User: How can a binder grip a surface of strands and loops where aromatic rings, which favor burial, lie among charged and polar groups that need water or a partner? The target is Large polyvalent protein associated domain-containing protein from Lachnospiraceae.

Target: MITTEELKKVEGNYFEVLQTGAFAVTLRSKNTGHYWHLIEREYPTFRHFVIYHKHNDSDEYHTQGTACNLTEAVSGIKSHDEFQMNGRKKVWKGKGRI

Starting minibinder: NGKGIKLSKKERKAVKKQLKKLIKNPKKYYKNPKKAKKLLKKIKSPKARRVFAQVVDNFIMMVKNGMKLKQILAELKEILAEIEAEEAAEAN

In silico complex, binder last:
């Protein structure tokens, strides 16, 4: 079961929480606007989260991977967001570079 | 916790029975996904019920999130295949 303490790790400034259940949460990244659906599984071997991802509301969800806990899932989403935002363009903060 | 749930042979059979009802009547549950919660009442084992509750909670949320029935059925059939693979491995 996803605990209140675990949900605090997905709440706040980074995500919009679209829906919660006892074993699942649906999120939208405020960074990319992408959609993430995370489900808790405890069968067959260990507690983990299955991560589903889509770019736009009209897209179909695809399995993105798994994580051992909700903290790891959030970290993975943030890393994916940073790659998505930075890996496609050069970014400099206000100093006038090449 | 990182601990998983090991199901007995009887517990796997109970989960599989209710999961098959969901798969065999897909339009019924897709139109009213909360009806899948009634299938939980048929499972007495707390461990088996918890495993199936995770399936049902995800099913309800997938429908509410607008996921198409074909994709949801594919996910449910994967879970059924996991149970059947564990049964086969245990039976040798």
């Amino acid at each position: 079961m996803i605990t209140t303490e675990e949900l605090k790790k997905v709440e706040g400034n980074y995500f919009e929480v679209l829906q919660t259940g006892a074993f699942a949460v649906t999120l939208r990244s405020k960074n990319t606007g992408h959609y993430w659906h995370l489900i808790e599984r405890e069968y067959p071997t260990f507690r983990h989260f299955v991560i589903y991802h889509k770019h736009n509301d009209s897209d179909e969800y695809h399995t993105q991977g798994t994580a051992c806990n909700l903290t790891e899932a959030v970290s993975g989403i943030k890393s994916h967001d940073e790659f998505q935002m930075n890996g496609r363009k050069k970014v400099w903060k206000g100093k006038g570079r090449i | 916790n990182g601990k998983g749930i090991k199901l007995s042979k009887k517990e796997r059979k109970a989960v599989k029975k209710q999961l098959k009802k969901l798969i065999k009547n897909p339009k019924k549950y897709y139109k009213n996904p909360k009806k899948a919660k009634k299938l939980l009442k048929k499972i007495k084992s707390p461990k088996a019920r918890r495993v199936f509750a995770q399936v049902v909670d995800n099913f309800i949320m997938m429908v509410k999130n607008g996921m198409k029935l074909k994709q949801i059925l594919a996910e449910l059939k994967e879970i059924l295949a996991e149970i059947e693979a564990e049964e086969a491995a245990e039976a040798n």

Advisor: It has to combine nonpolar cover with well-placed hydrogen bonds, here mainly from helices 4 and 5. All structures and binding outcomes discussed are computed, not measured. Each mutant is compared with the baseline, the best design so far.

User: What does R50K/A53D/Q71K do?

Advisor: Predicted affinity decreases, so the starting design stays. Binder Lys50 keeps the salt bridge to target Glu42, but binder Lys71 loses glutamine's hydrogen bond to the target Tyr61 backbone. Binder Asp53 also sets a charge against target Phe23, which may be costly.

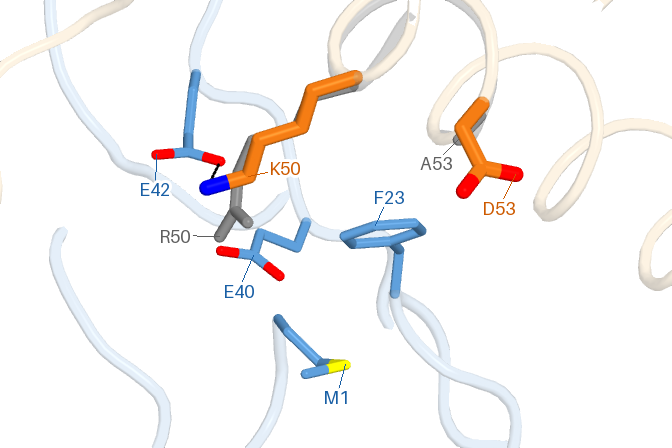
R50K and A53D near target Phe23, Glu40 and Glu42, with old side chains gray, new ones orange and target residues blue. Here and below, any dashes link polar atoms that lie close in one sampled model; the description keeps to bonds found in a majority of the models.

User: And M61F?

Advisor: It comes out ahead in the prediction and becomes the baseline. On helix 4, methionine touches target Gln19, Thr20, Ala24, Val25 and His37, whereas phenylalanine meets target His37, Ile39, Tyr52 and Tyr61. A ring plausibly suits this largely aromatic patch.

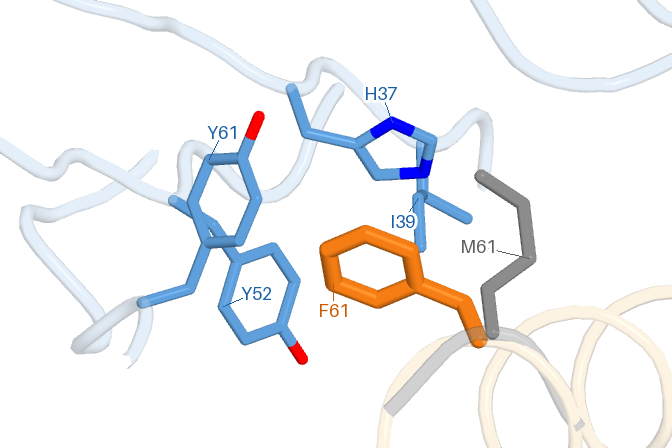
M61F with target His37, Ile39, Tyr52 and Tyr61.

User: What about R12H/F61Y/E86K?

Advisor: Predicted affinity increases, and all three carry forward. The binder shifts, and its Tyr61 hydrogen-bonds to the target's Gln19 and Thr26 backbones and Thr26 side chain. On helix 1, His12 hydrogen-bonds to target Tyr43, which arginine only grazes. Binder Lys86 gives up glutamate's bond to that tyrosine and rests against target Pro44. The new bonds may explain the gain, though this mutant cannot apportion credit.

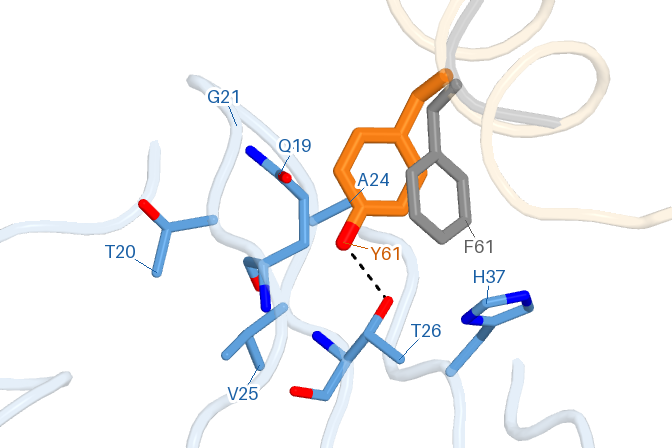
F61Y with target Gln19, Gly21, Ala24 and Thr26.

User: How does N65D/K68Y/I79L fare?

Advisor: It falls far behind in the prediction and is dropped. Binder Asp65 hydrogen-bonds to target Thr26 and His37, but may pay for partly burying a charge. Binder Tyr68 still touches target Glu60, while binder Leu79 loses isoleucine's contact with target Arg41.

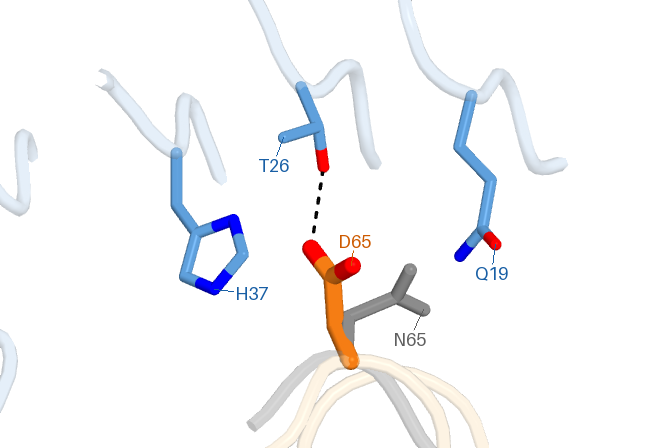
N65D with target Gln19, Thr26 and His37.

User: And I5P/V51I/Y61W?

Advisor: This is expected to reduce affinity greatly, so the baseline stands. Binder Pro5 and Ile51 retain their neighbors, but tryptophan moves to target His37, Tyr52 and Tyr61, abandoning the bonds to target Gln19 and Thr26. That loss is a plausible contributor.

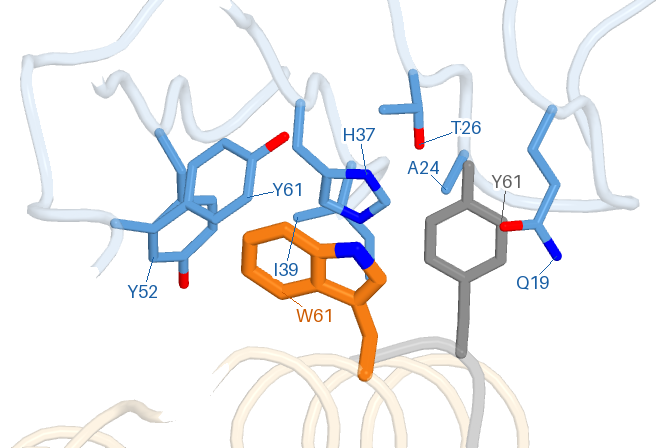
Y61W with target Gln19, Thr26, His37, Tyr52 and Tyr61.

User: What does N65Q do?

Advisor: Predicted affinity decreases, and asparagine stays. Binder Asn65 makes a backbone hydrogen bond with target His37, whereas glutamine merely leans on that residue. The extra methylene may fit poorly at this end of helix 4.

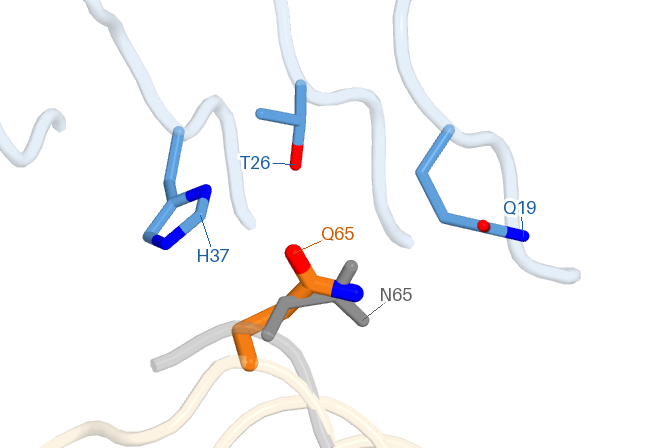
N65Q with target Gln19, Thr26 and His37.

User: What about Q54E/I79M/E82R?

Advisor: Predicted affinity decreases sharply, and none is kept. Binder Gln54 hydrogen-bonds to the backbones of target Glu40 and Glu42; glutamate keeps only the latter bond and brings negative charge near both. Binder Arg82 turns a salt bridge with target Arg41 into likely repulsion, and binder Met79 scarcely reaches that arginine.

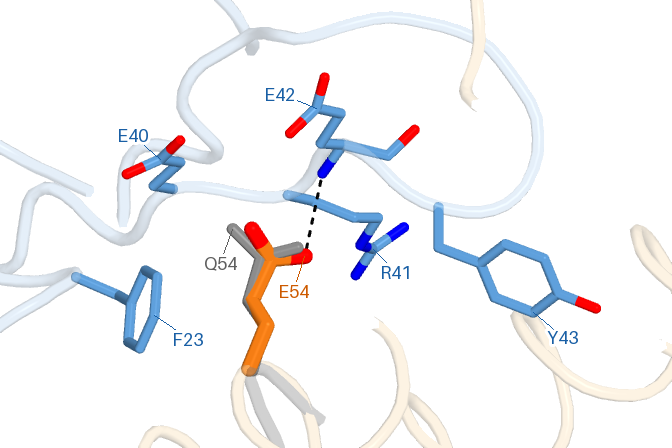
Q54E with target Phe23, Glu40, Arg41 and Glu42.

User: And Y61F?

Advisor: It comes out behind in the prediction, so tyrosine remains. The ring still lies against target Gln19, Gly21 and Ala24, but the hydrogen bonds to target Gln19 and Thr26 vanish. Since only the hydroxyl is removed, those bonds appear to matter.

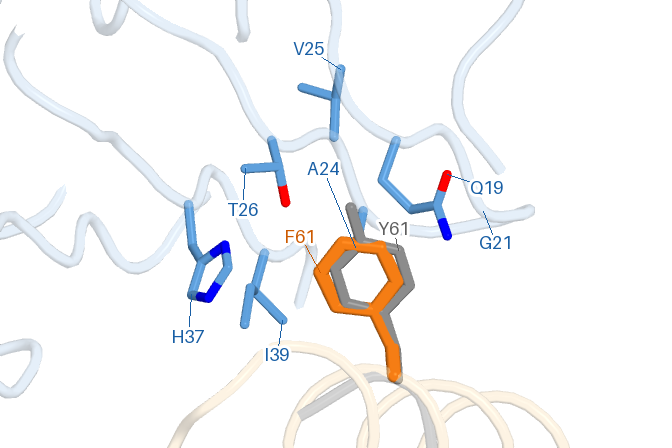
Y61F with target Gln19, Gly21, Ala24 and Thr26.

User: How does M67F fare?

Advisor: It is expected to reduce affinity substantially and is discarded. Either side chain in this binder loop touches target His37, Tyr52 and Tyr61, so those contacts do not explain it. Binder Asn65 loses its bond to target His37, hinting that the rigid ring disturbs its surroundings.

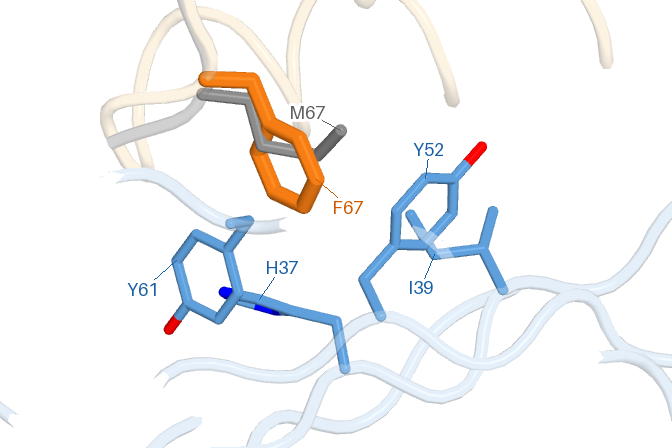
M67F with target His37, Ile39, Tyr52 and Tyr61.

User: What about H12L/N65Y/E75W?

Advisor: The mutant comes out behind in the prediction and is set aside. Binder Leu12 touches target Tyr43 without histidine's hydrogen bond, while binder Tyr65 preserves the backbone bond with target His37. On helix 5, Trp75 forfeits a salt bridge to target Arg41 and a hydrogen bond to target Tyr52. Nonpolar bulk seems a poor replacement for these pairings.

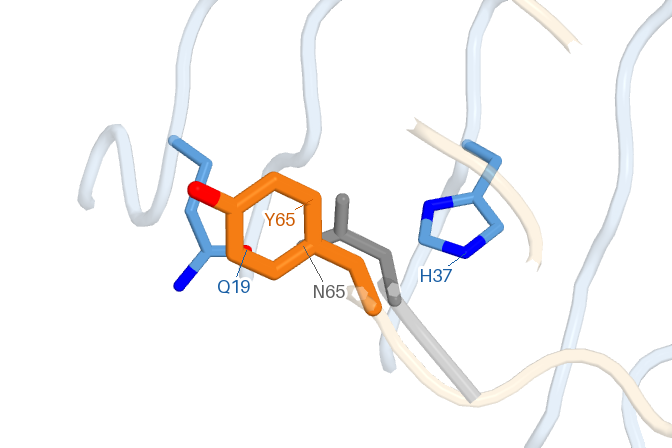
N65Y with target Gln19 and His37.

User: And V51M/Q54R/N58M?

Advisor: Predicted affinity decreases steeply, leaving the baseline unchanged. Binder Met51 still meets target Tyr43, and binder Arg54 gains a salt bridge to target Glu42. However, the bonds from binder Gln54 and Asn58 to the target backbone disappear, suggesting that charge pairing cannot replace these amides.

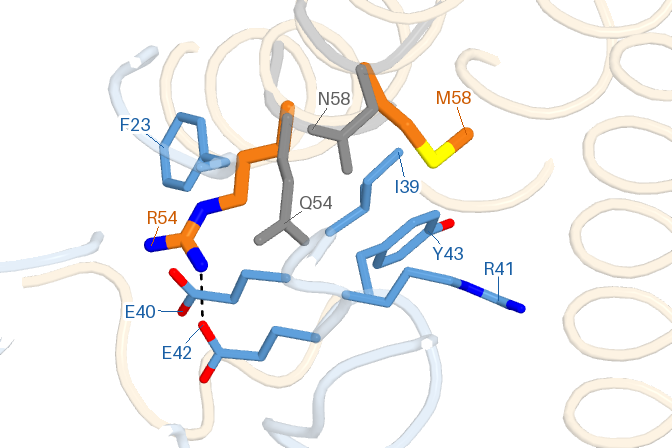
Q54R and N58M with target Phe23, Ile39, Glu40, Arg41 and Glu42.

User: What does H12R/N65Q/M67F do?

Advisor: It lands far behind in the prediction and is not adopted. Binder Arg12 loses the hydrogen bond to target Tyr43, and binder Gln65 the one to target His37. N65Q and M67F are each unfavorable alone, so the share due to H12R is unclear.

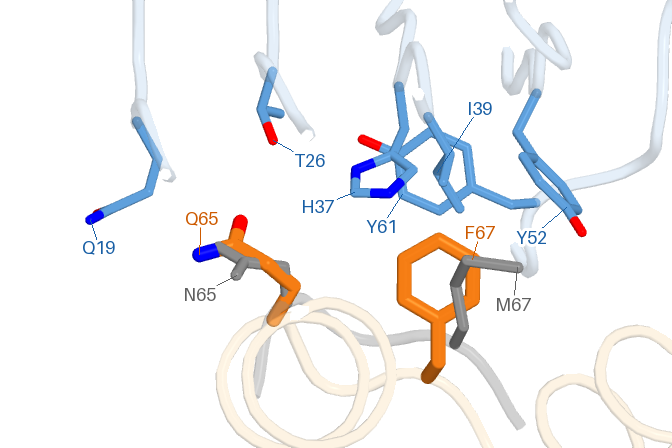
M67F and N65Q with target Gln19, His37, Tyr52 and Tyr61.

User: And R50K alone?

Advisor: Predicted affinity is essentially unchanged, and arginine stays. In this baseline neither side chain holds a lasting contact with the target, which probably explains the tolerance.

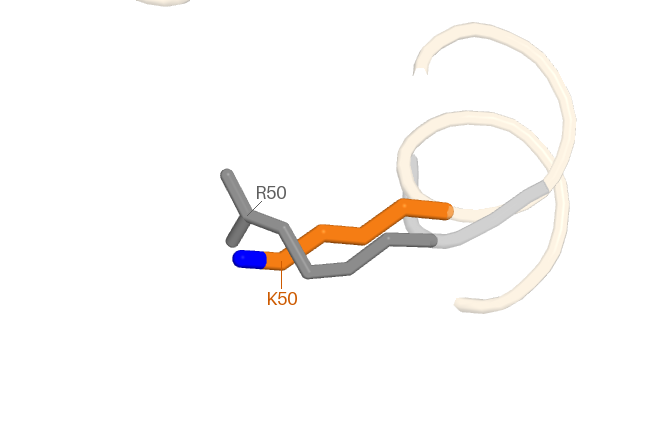
R50K, with no target residue near enough to draw.

User: How does L7V/E75D/K86S fare?

Advisor: It is expected to enhance affinity and becomes the baseline. Binder Asp75 keeps the hydrogen bond to target Tyr52 and nestles against it, but loses the salt bridge to target Arg41. Binder Val7 and Ser86 largely withdraw from target Tyr43 and Pro44, respectively, and binder Gln71 switches its hydrogen bond from target Tyr61 to Thr63. These contacts do not clearly explain the gain.

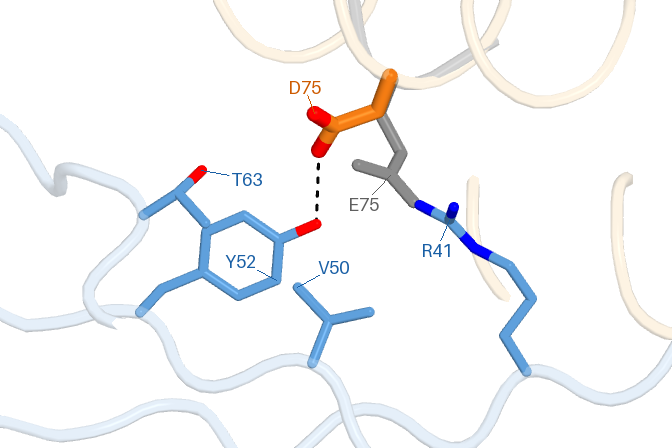
E75D with target Arg41, Tyr52 and Thr63.

User: What about Q54M/M67F/D75R?

Advisor: A large decrease in predicted affinity rules it out. The binder shifts, and its Met54 cannot make glutamine's bonds to the target backbone. Binder Arg75 leaves target Tyr52 for Glu42, coming close to the target's positive Arg41. M67F, unfavorable alone earlier, may add to the cost.

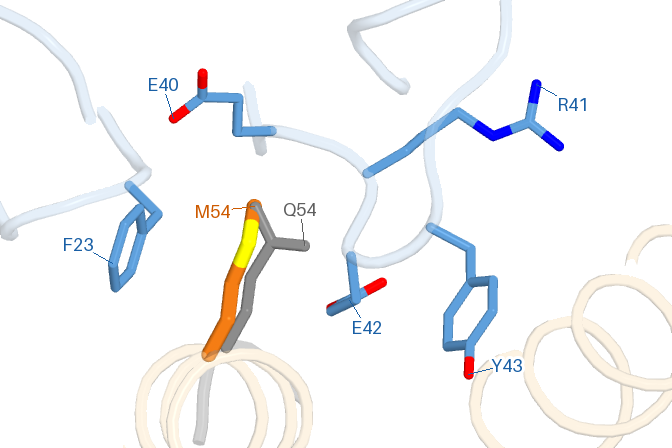
Q54M with target Phe23, Glu40, Arg41 and Glu42.

User: And Y61F on this baseline?

Advisor: It comes out far behind in the prediction, so tyrosine is retained. Phenylalanine makes broad contact, including target Val25 and Ile39, yet again lacks the bonds to target Gln19 and Thr26. Extra packing apparently cannot make up for the hydroxyl.

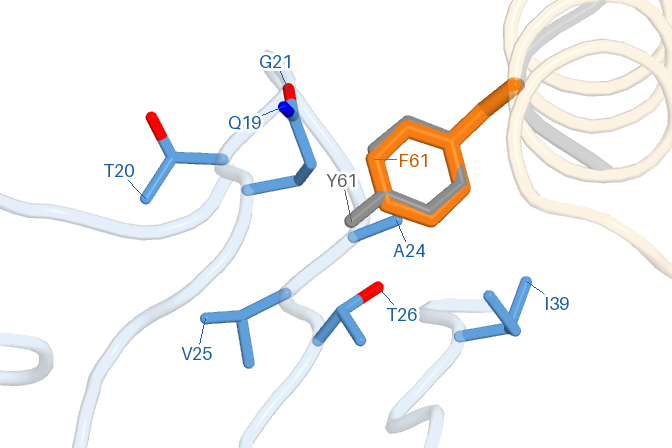
Y61F with target Gln19, Val25, Thr26 and Ile39.

User: Which design is best overall?

Advisor: The one carrying L7V/R12H/M61Y/E75D/E86S. It comes out far ahead of the start in the prediction, with a confidently modelled interface.

Final sequence: NGKGIKVSKKEHKAVKKQLKKLIKNPKKYYKNPKKAKKLLKKIKSPKARRVFAQVVDNFIYMVKNGMKLKQILADLKEILAEIEASEAAEAN

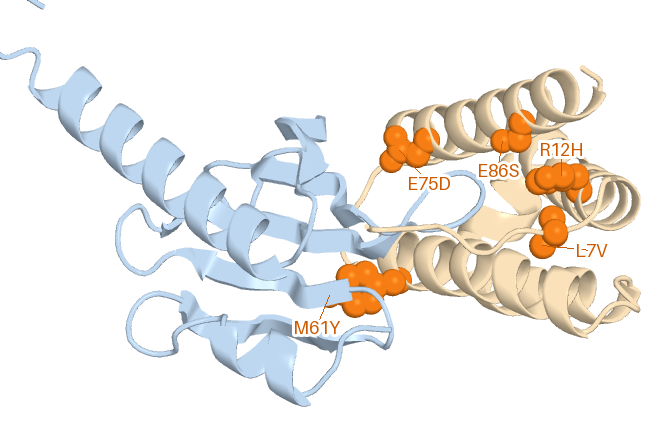
The final complex, with the target pale blue, the binder pale orange and side chains that differ from the start as orange spheres.

User: What does this target want from a binder?

Advisor: The predictions favor neutral hydrogen-bonding side chains on binder helix 4: Tyr61 reaching target Gln19 and Thr26, and Asn65 beside target His37. In the following loop, they favor flexible Met67 against the target's aromatic patch. Single mutations support these choices.

Combined mutations suggest keeping binder Gln54 and Asn58 for the target backbone around Glu40, binder His12 for target Tyr43, binder Asp75 for target Tyr52, and binder Ile79 against target Arg41.

The predictions disfavor removing the hydroxyl at binder position 61 or placing phenylalanine at 67. Less directly, they argue against bringing like charges near target Glu40, Arg41 or Glu42.